Scientist: The target is 7-carboxy-7-deazaguanine synthase from Nitrososphaerota: MAKYVQSLKIPTYLESACFDSNKFKYVLPFIDFVKIELKTVDSDFVDSKHYPNLIENALDCLRHSITSKKITYIKIVVSSKTKEEPFKKLLSAIFKVASKEDLAGFIIQPTYGISEPSLENLLNLYDIVYPYYKNVRIIPQLQKLMGAR

The starting antibody Fv, numbered sequentially along each chain, is: VH: EVQLVESGAEVKKPGASVKVSCKASGYTFTDYYMHWVRQAPGQRLEWMGWISGYYILTKYSQKFQDRVTITRDTSASTAYMELSSLRSEDTAIYYCAREIDFYDSSTGSFVDYALEYWGQGTLVTVSS VL: QSALTQPASVSGSPGQSITISCTGTSSDVGKLKYVSWFQQHPGKAPKLMLYDVSNRPSGVSSRFSGSKSGNTASLTISGLQAEDEADYYCSSQGYRTELVFGGGTKLTVL

Colleague: All structures and binding changes here are computed, not measured in the lab.

Scientist: What happens with heavy-chain Y33H, Y55R and Y113N?

Colleague: The modelled interaction gets much weaker, with no reliable placement. Originally, heavy-chain Y33 hydrogen-bonds to target S92, while heavy-chain Y55 lies against target Y51, I55, K89, L90 and A93. Arginine may suit that largely nonpolar patch poorly.

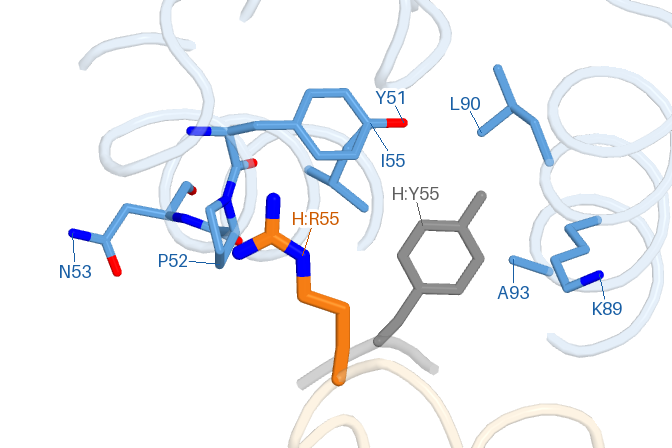
Heavy-chain Y55R overlaid on the earlier pose near target I55, K89 and A93, with old side chains gray, new orange and target blue. The close-ups each come from a single predicted structure, whose polar contacts are dashed; the discussion ignores those that don't recur across predictions.

Scientist: And heavy-chain D31Y and D112E with light-chain Y95F?

Colleague: Predicted affinity is essentially unchanged, so the starting design remains the current lead. Heavy-chain Y31 trades a salt bridge to target K89 for a backbone hydrogen bond. Heavy-chain E112 keeps the bridge to target K96, suggesting either acid serves. Light-chain position 95 makes no lasting contact either way.

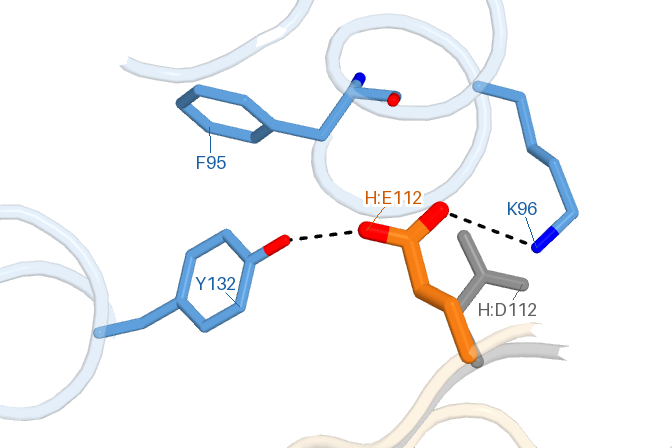
Heavy-chain D112E beside target F95, K96 and Y132.

Scientist: What about heavy-chain F102I and Y113F with light-chain T97A?

Colleague: The modelled interface deteriorates, and the pose moves. Heavy-chain I102 loses the ring's contact with target L91 and S92. Light-chain A97, lacking a hydroxyl, gives up the hydrogen bond to target K96's backbone, and heavy-chain D112 loses its salt bridge.

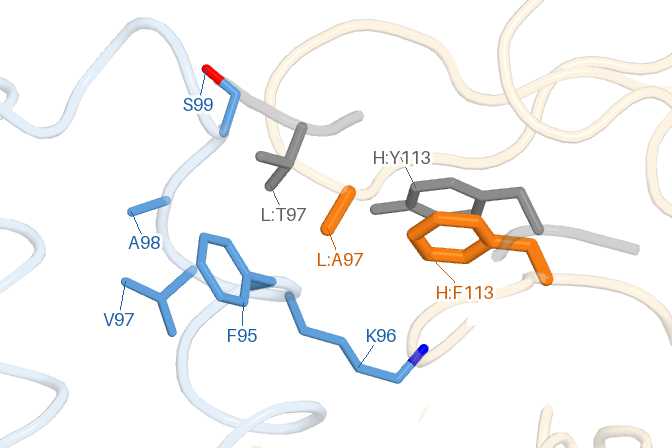
Light-chain T97A and heavy-chain Y113F near target K96 and S99.

Scientist: Suppose we combine heavy-chain L57I, F102I and F110Y?

Colleague: Predicted affinity decreases. Heavy-chain I57 keeps target L59 but lets go of A93 and V97. Heavy-chain Y110 leaves target L91 and I128 and hydrogen-bonds to F95's backbone, while heavy-chain I102 also misses target L91. Lost nonpolar contact may outweigh the new bond.

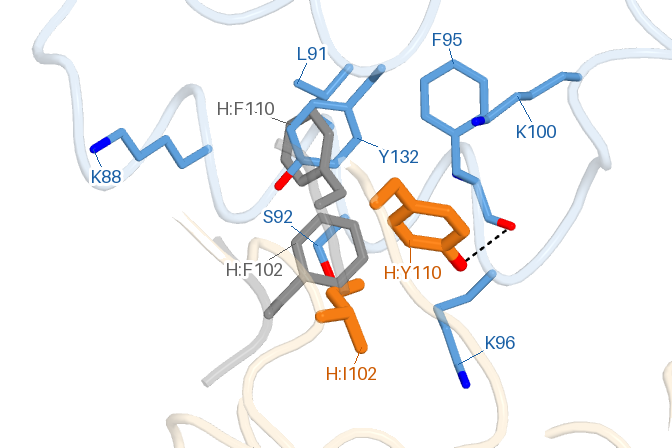
Heavy-chain F110Y and F102I near target L91, F95 and Y132.

Scientist: How do heavy-chain Y55R and I56V fare with light-chain Y34L?

Colleague: The modelled interaction gets far weaker, and its geometry is uncertain. Besides replacing the heavy-chain 55 ring, this shortens heavy-chain I56, which touched target P52, and removes the light-chain tyrosine that hydrogen-bonded to target Y132.

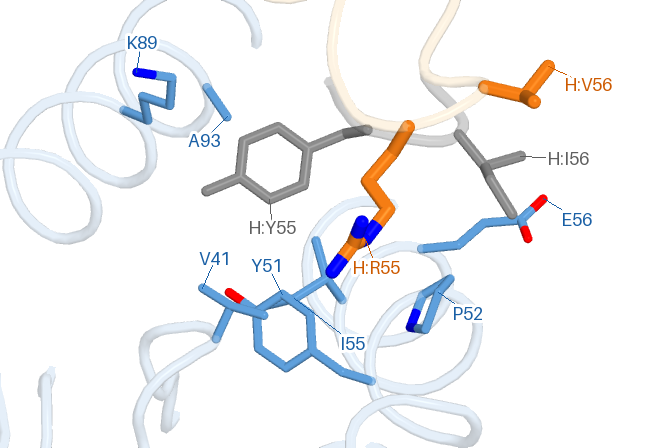
Heavy-chain Y55R and I56V overlaid on the earlier pose near target P52 and I55.

Scientist: What comes of heavy-chain D31G, Y33N and Y113H?

Colleague: Predicted affinity decreases sharply, leaving no dependable pose. Glycine cannot form the old salt bridge to target K89, and asparagine lacks the ring that rested against target K96.

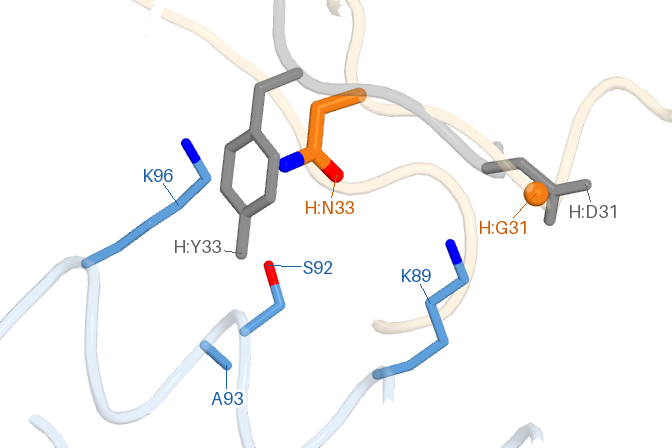
Heavy-chain Y33N and D31G near target K89, S92 and K96.

Scientist: And heavy-chain L57Y, E99M and F102M?

Colleague: The modelled interface deteriorates badly, without a trustworthy arrangement. Methionine cannot replace heavy-chain E99's charge pairing with target K96, and tyrosine may crowd the leucine's spot among target L59, A93 and V97.

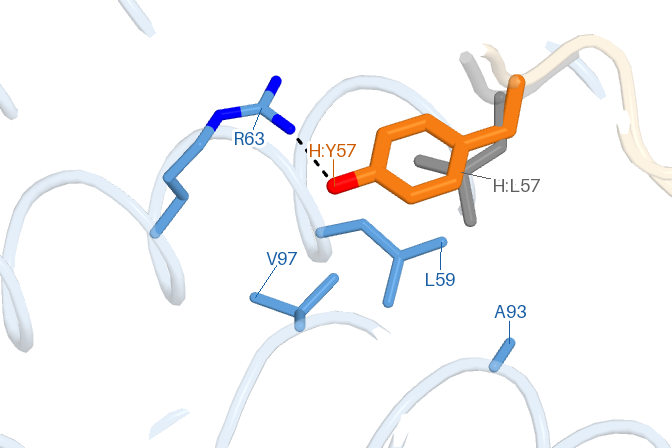
Heavy-chain L57Y near target L59, A93 and V97.

Scientist: Take heavy-chain Y33I and Y54M with light-chain R96Y.

Colleague: The modelled interaction becomes much weaker, and no clear pose emerges. The heavy chain loses rings that lay against target K96 and K89, plausibly along the lysines' hydrocarbon stems. The light-chain arginine had touched target T67.

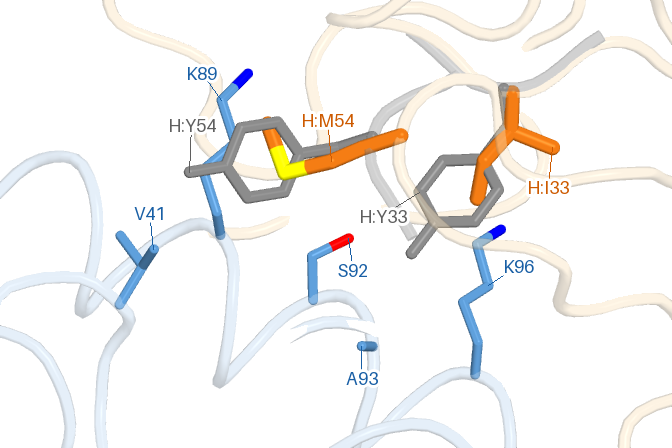
Heavy-chain Y33I and Y54M near target K89, S92 and K96.

Scientist: What about heavy-chain Y113F with light-chain R96L and T97I?

Colleague: Predicted affinity increases, making this design the current lead. Light-chain I97 exchanges threonine's hydrogen bond for contact with target V97 and A98, which suit a nonpolar side chain. Light-chain L96 leaves target T67, and heavy-chain F113 has no lasting contact. Position 97 is a plausible contributor, but no swap is isolated.

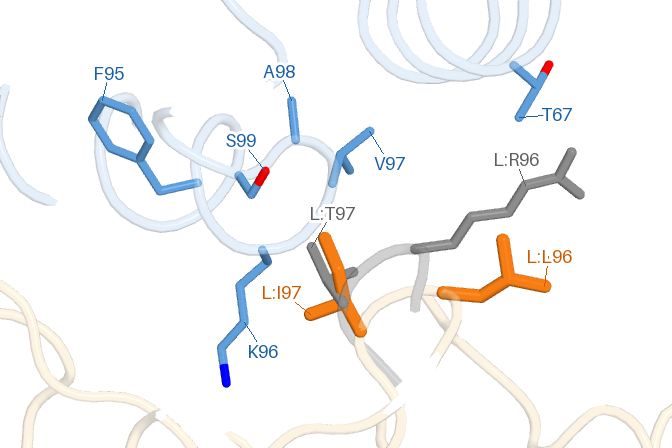
Light-chain T97I and R96L near target T67, V97 and A98.

Scientist: From there, heavy-chain W50K and Y55I with light-chain K33N?

Colleague: The modelled interface deteriorates severely, with no credible placement. Lysine replaces a tryptophan that rested on target K96, possibly bringing like charges together. The heavy-chain 55 ring goes too, as does light-chain K33's salt bridge to target E101.

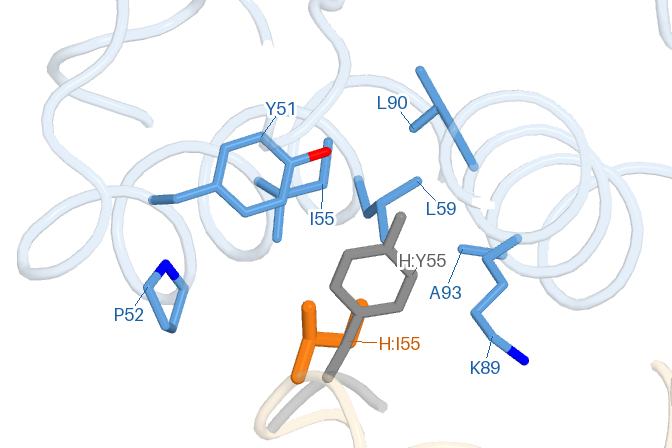
Heavy-chain Y55I near target I55, K89 and A93.

Scientist: And heavy-chain H35T and S109R with light-chain I97V?

Colleague: The modelled interaction holds about steady, so these swaps are not kept. The replaced heavy-chain residues only grazed the target, and their replacements make no lasting contact. Light-chain V97 still covers target V97 and A98, adding K96 and S99, so valine seems tolerated.

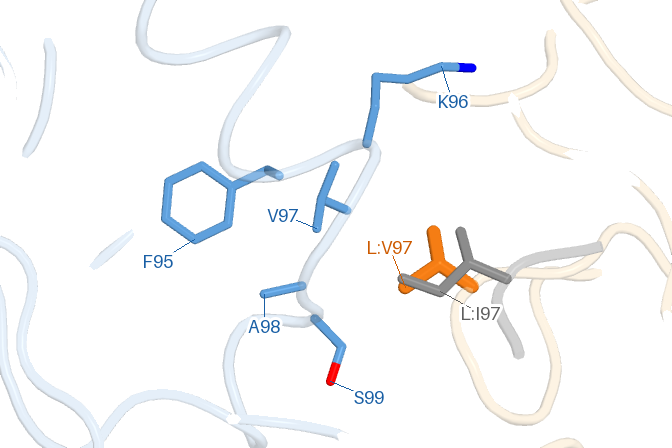
Light-chain I97V beside target K96, V97, A98 and S99.

Scientist: How about heavy-chain Y55N and Y103F with light-chain K33G?

Colleague: There is a large decrease in predicted affinity, and the pose is unresolved. Small, polar asparagine probably cannot cover tyrosine's patch, and glycine cannot pair with target E101. Heavy-chain position 103, previously against target K88, loses only a hydroxyl.

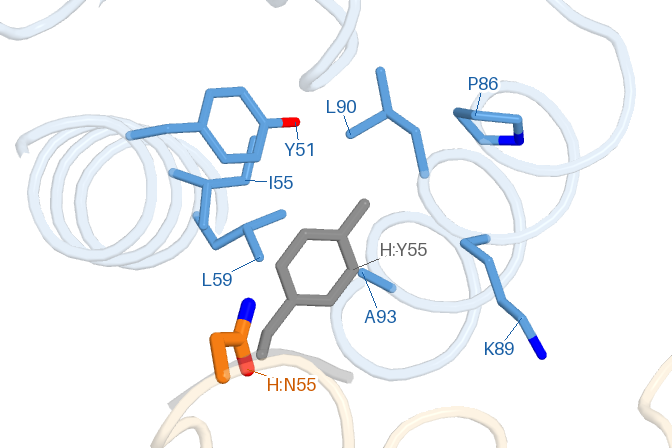
Heavy-chain Y55N overlaid on the earlier pose near target I55, K89 and A93.

Scientist: What do heavy-chain Y55F and G108A do with light-chain I97L?

Colleague: The modelled interface improves, and this becomes the current lead. Heavy-chain F55 loses the hydrogen bond to target L90's backbone but stays against target I55, K89 and A93, suggesting the ring matters more than the hydroxyl. Heavy-chain L57 gains contact with target A93 and V97, and light-chain L97 adds target S99. Heavy-chain A108, like the glycine, only brushes target P131.

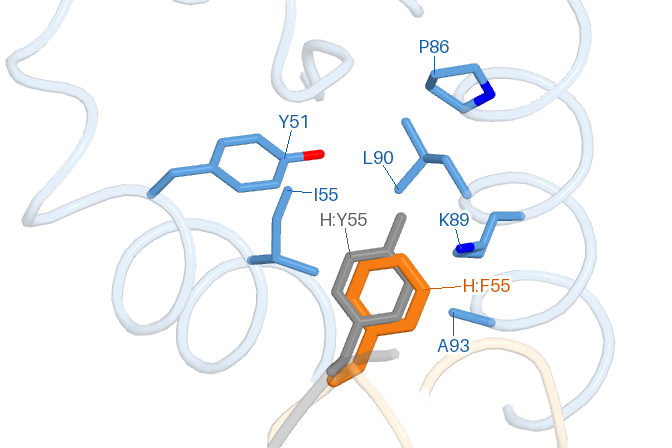
Heavy-chain Y55F near target I55, K89, L90 and A93.

Scientist: And heavy-chain Y54S and F55W with light-chain L97A?

Colleague: The modelled interaction gets far weaker. Heavy-chain S54 loses target Y51 and K89, while the bulkier heavy-chain W55 trades target K89 for E56. Light-chain A97 touches only target K96, apparently too short to cover V97, A98 and S99.

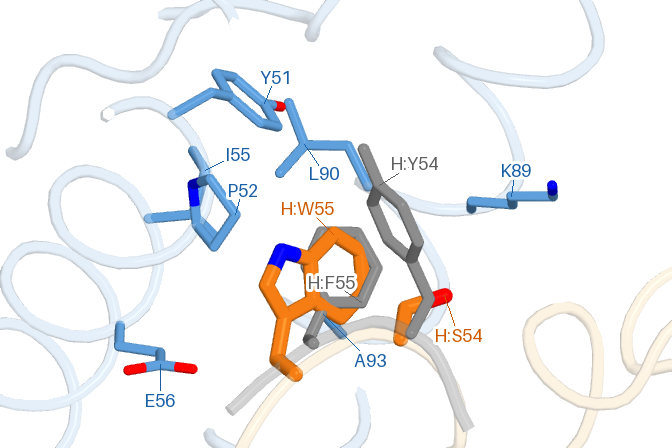
Heavy-chain F55W and Y54S near target Y51, E56 and K89.

Scientist: What follows from heavy-chain F55E, Y103W and D112P?

Colleague: Predicted affinity decreases steeply, with no convincing pose. Glutamate puts charge where a ring met target I55 and A93. Proline removes a salt bridge to target K96 and may distort the loop, obscuring the tryptophan's effect beside target K88.

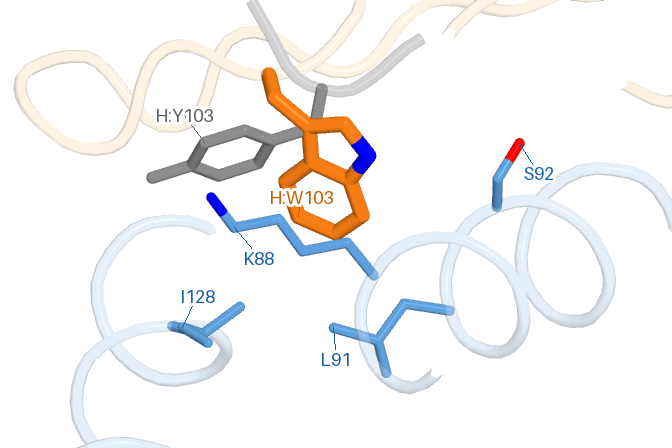
Heavy-chain Y103W near target K88, L91 and I128.

Scientist: And heavy-chain Y33Q, E99D and Y103W?

Colleague: The modelled interface deteriorates greatly. Heavy-chain Q33 still touches target K96 but loses the hydrogen bonds to target S92 and A93's backbone. The shorter heavy-chain D99 no longer bridges to target K96. Heavy-chain W103 keeps target K88 and adds I128, apparently without compensating.

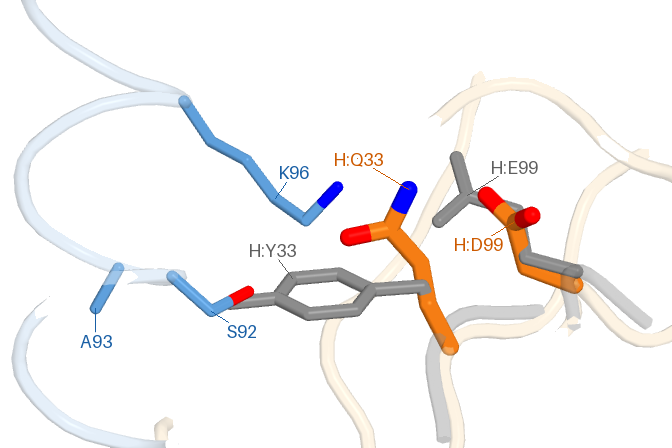
Heavy-chain Y33Q and E99D near target S92, A93 and K96.

Scientist: Which design comes out best?

Colleague: The one carrying heavy-chain Y55F, G108A and Y113F with light-chain R96L and T97L. Its modelled interface is confident, and its predicted affinity far exceeds the starting design's.

Its sequence is: VH: EVQLVESGAEVKKPGASVKVSCKASGYTFTDYYMHWVRQAPGQRLEWMGWISGYFILTKYSQKFQDRVTITRDTSASTAYMELSSLRSEDTAIYYCAREIDFYDSSTASFVDFALEYWGQGTLVTVSS VL: QSALTQPASVSGSPGQSITISCTGTSSDVGKLKYVSWFQQHPGKAPKLMLYDVSNRPSGVSSRFSGSKSGNTASLTISGLQAEDEADYYCSSQGYLLELVFGGGTKLTVL

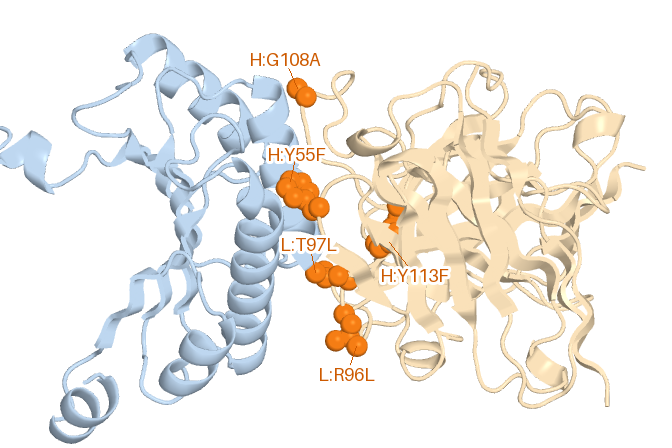
The final complex, with target pale blue, binder pale orange and side chains that differ from the start as orange spheres.

Scientist: So what does this target want from a binder?

Colleague: The predictions favor surrounding target K96 with rings and acids: heavy-chain Y33, W50, E99 and an acid at 112. They favor phenylalanine or tyrosine at heavy-chain 55, flanked by Y54 and L57, over target Y51, I55, K89 and A93. Heavy-chain F102 and F110 cover the surface around target F95, while light-chain K33 and Y34 meet target E101 and Y132. At light-chain 97, they favor leucine, isoleucine or valine against target V97 and A98.

Since swaps come in groups, individual blame is uncertain. Still, the predictions argue against replacing heavy-chain Y33 or F102, shortening or neutralizing heavy-chain E99, putting charged, small or oversized residues at heavy-chain 55, and trimming light-chain 97 to alanine.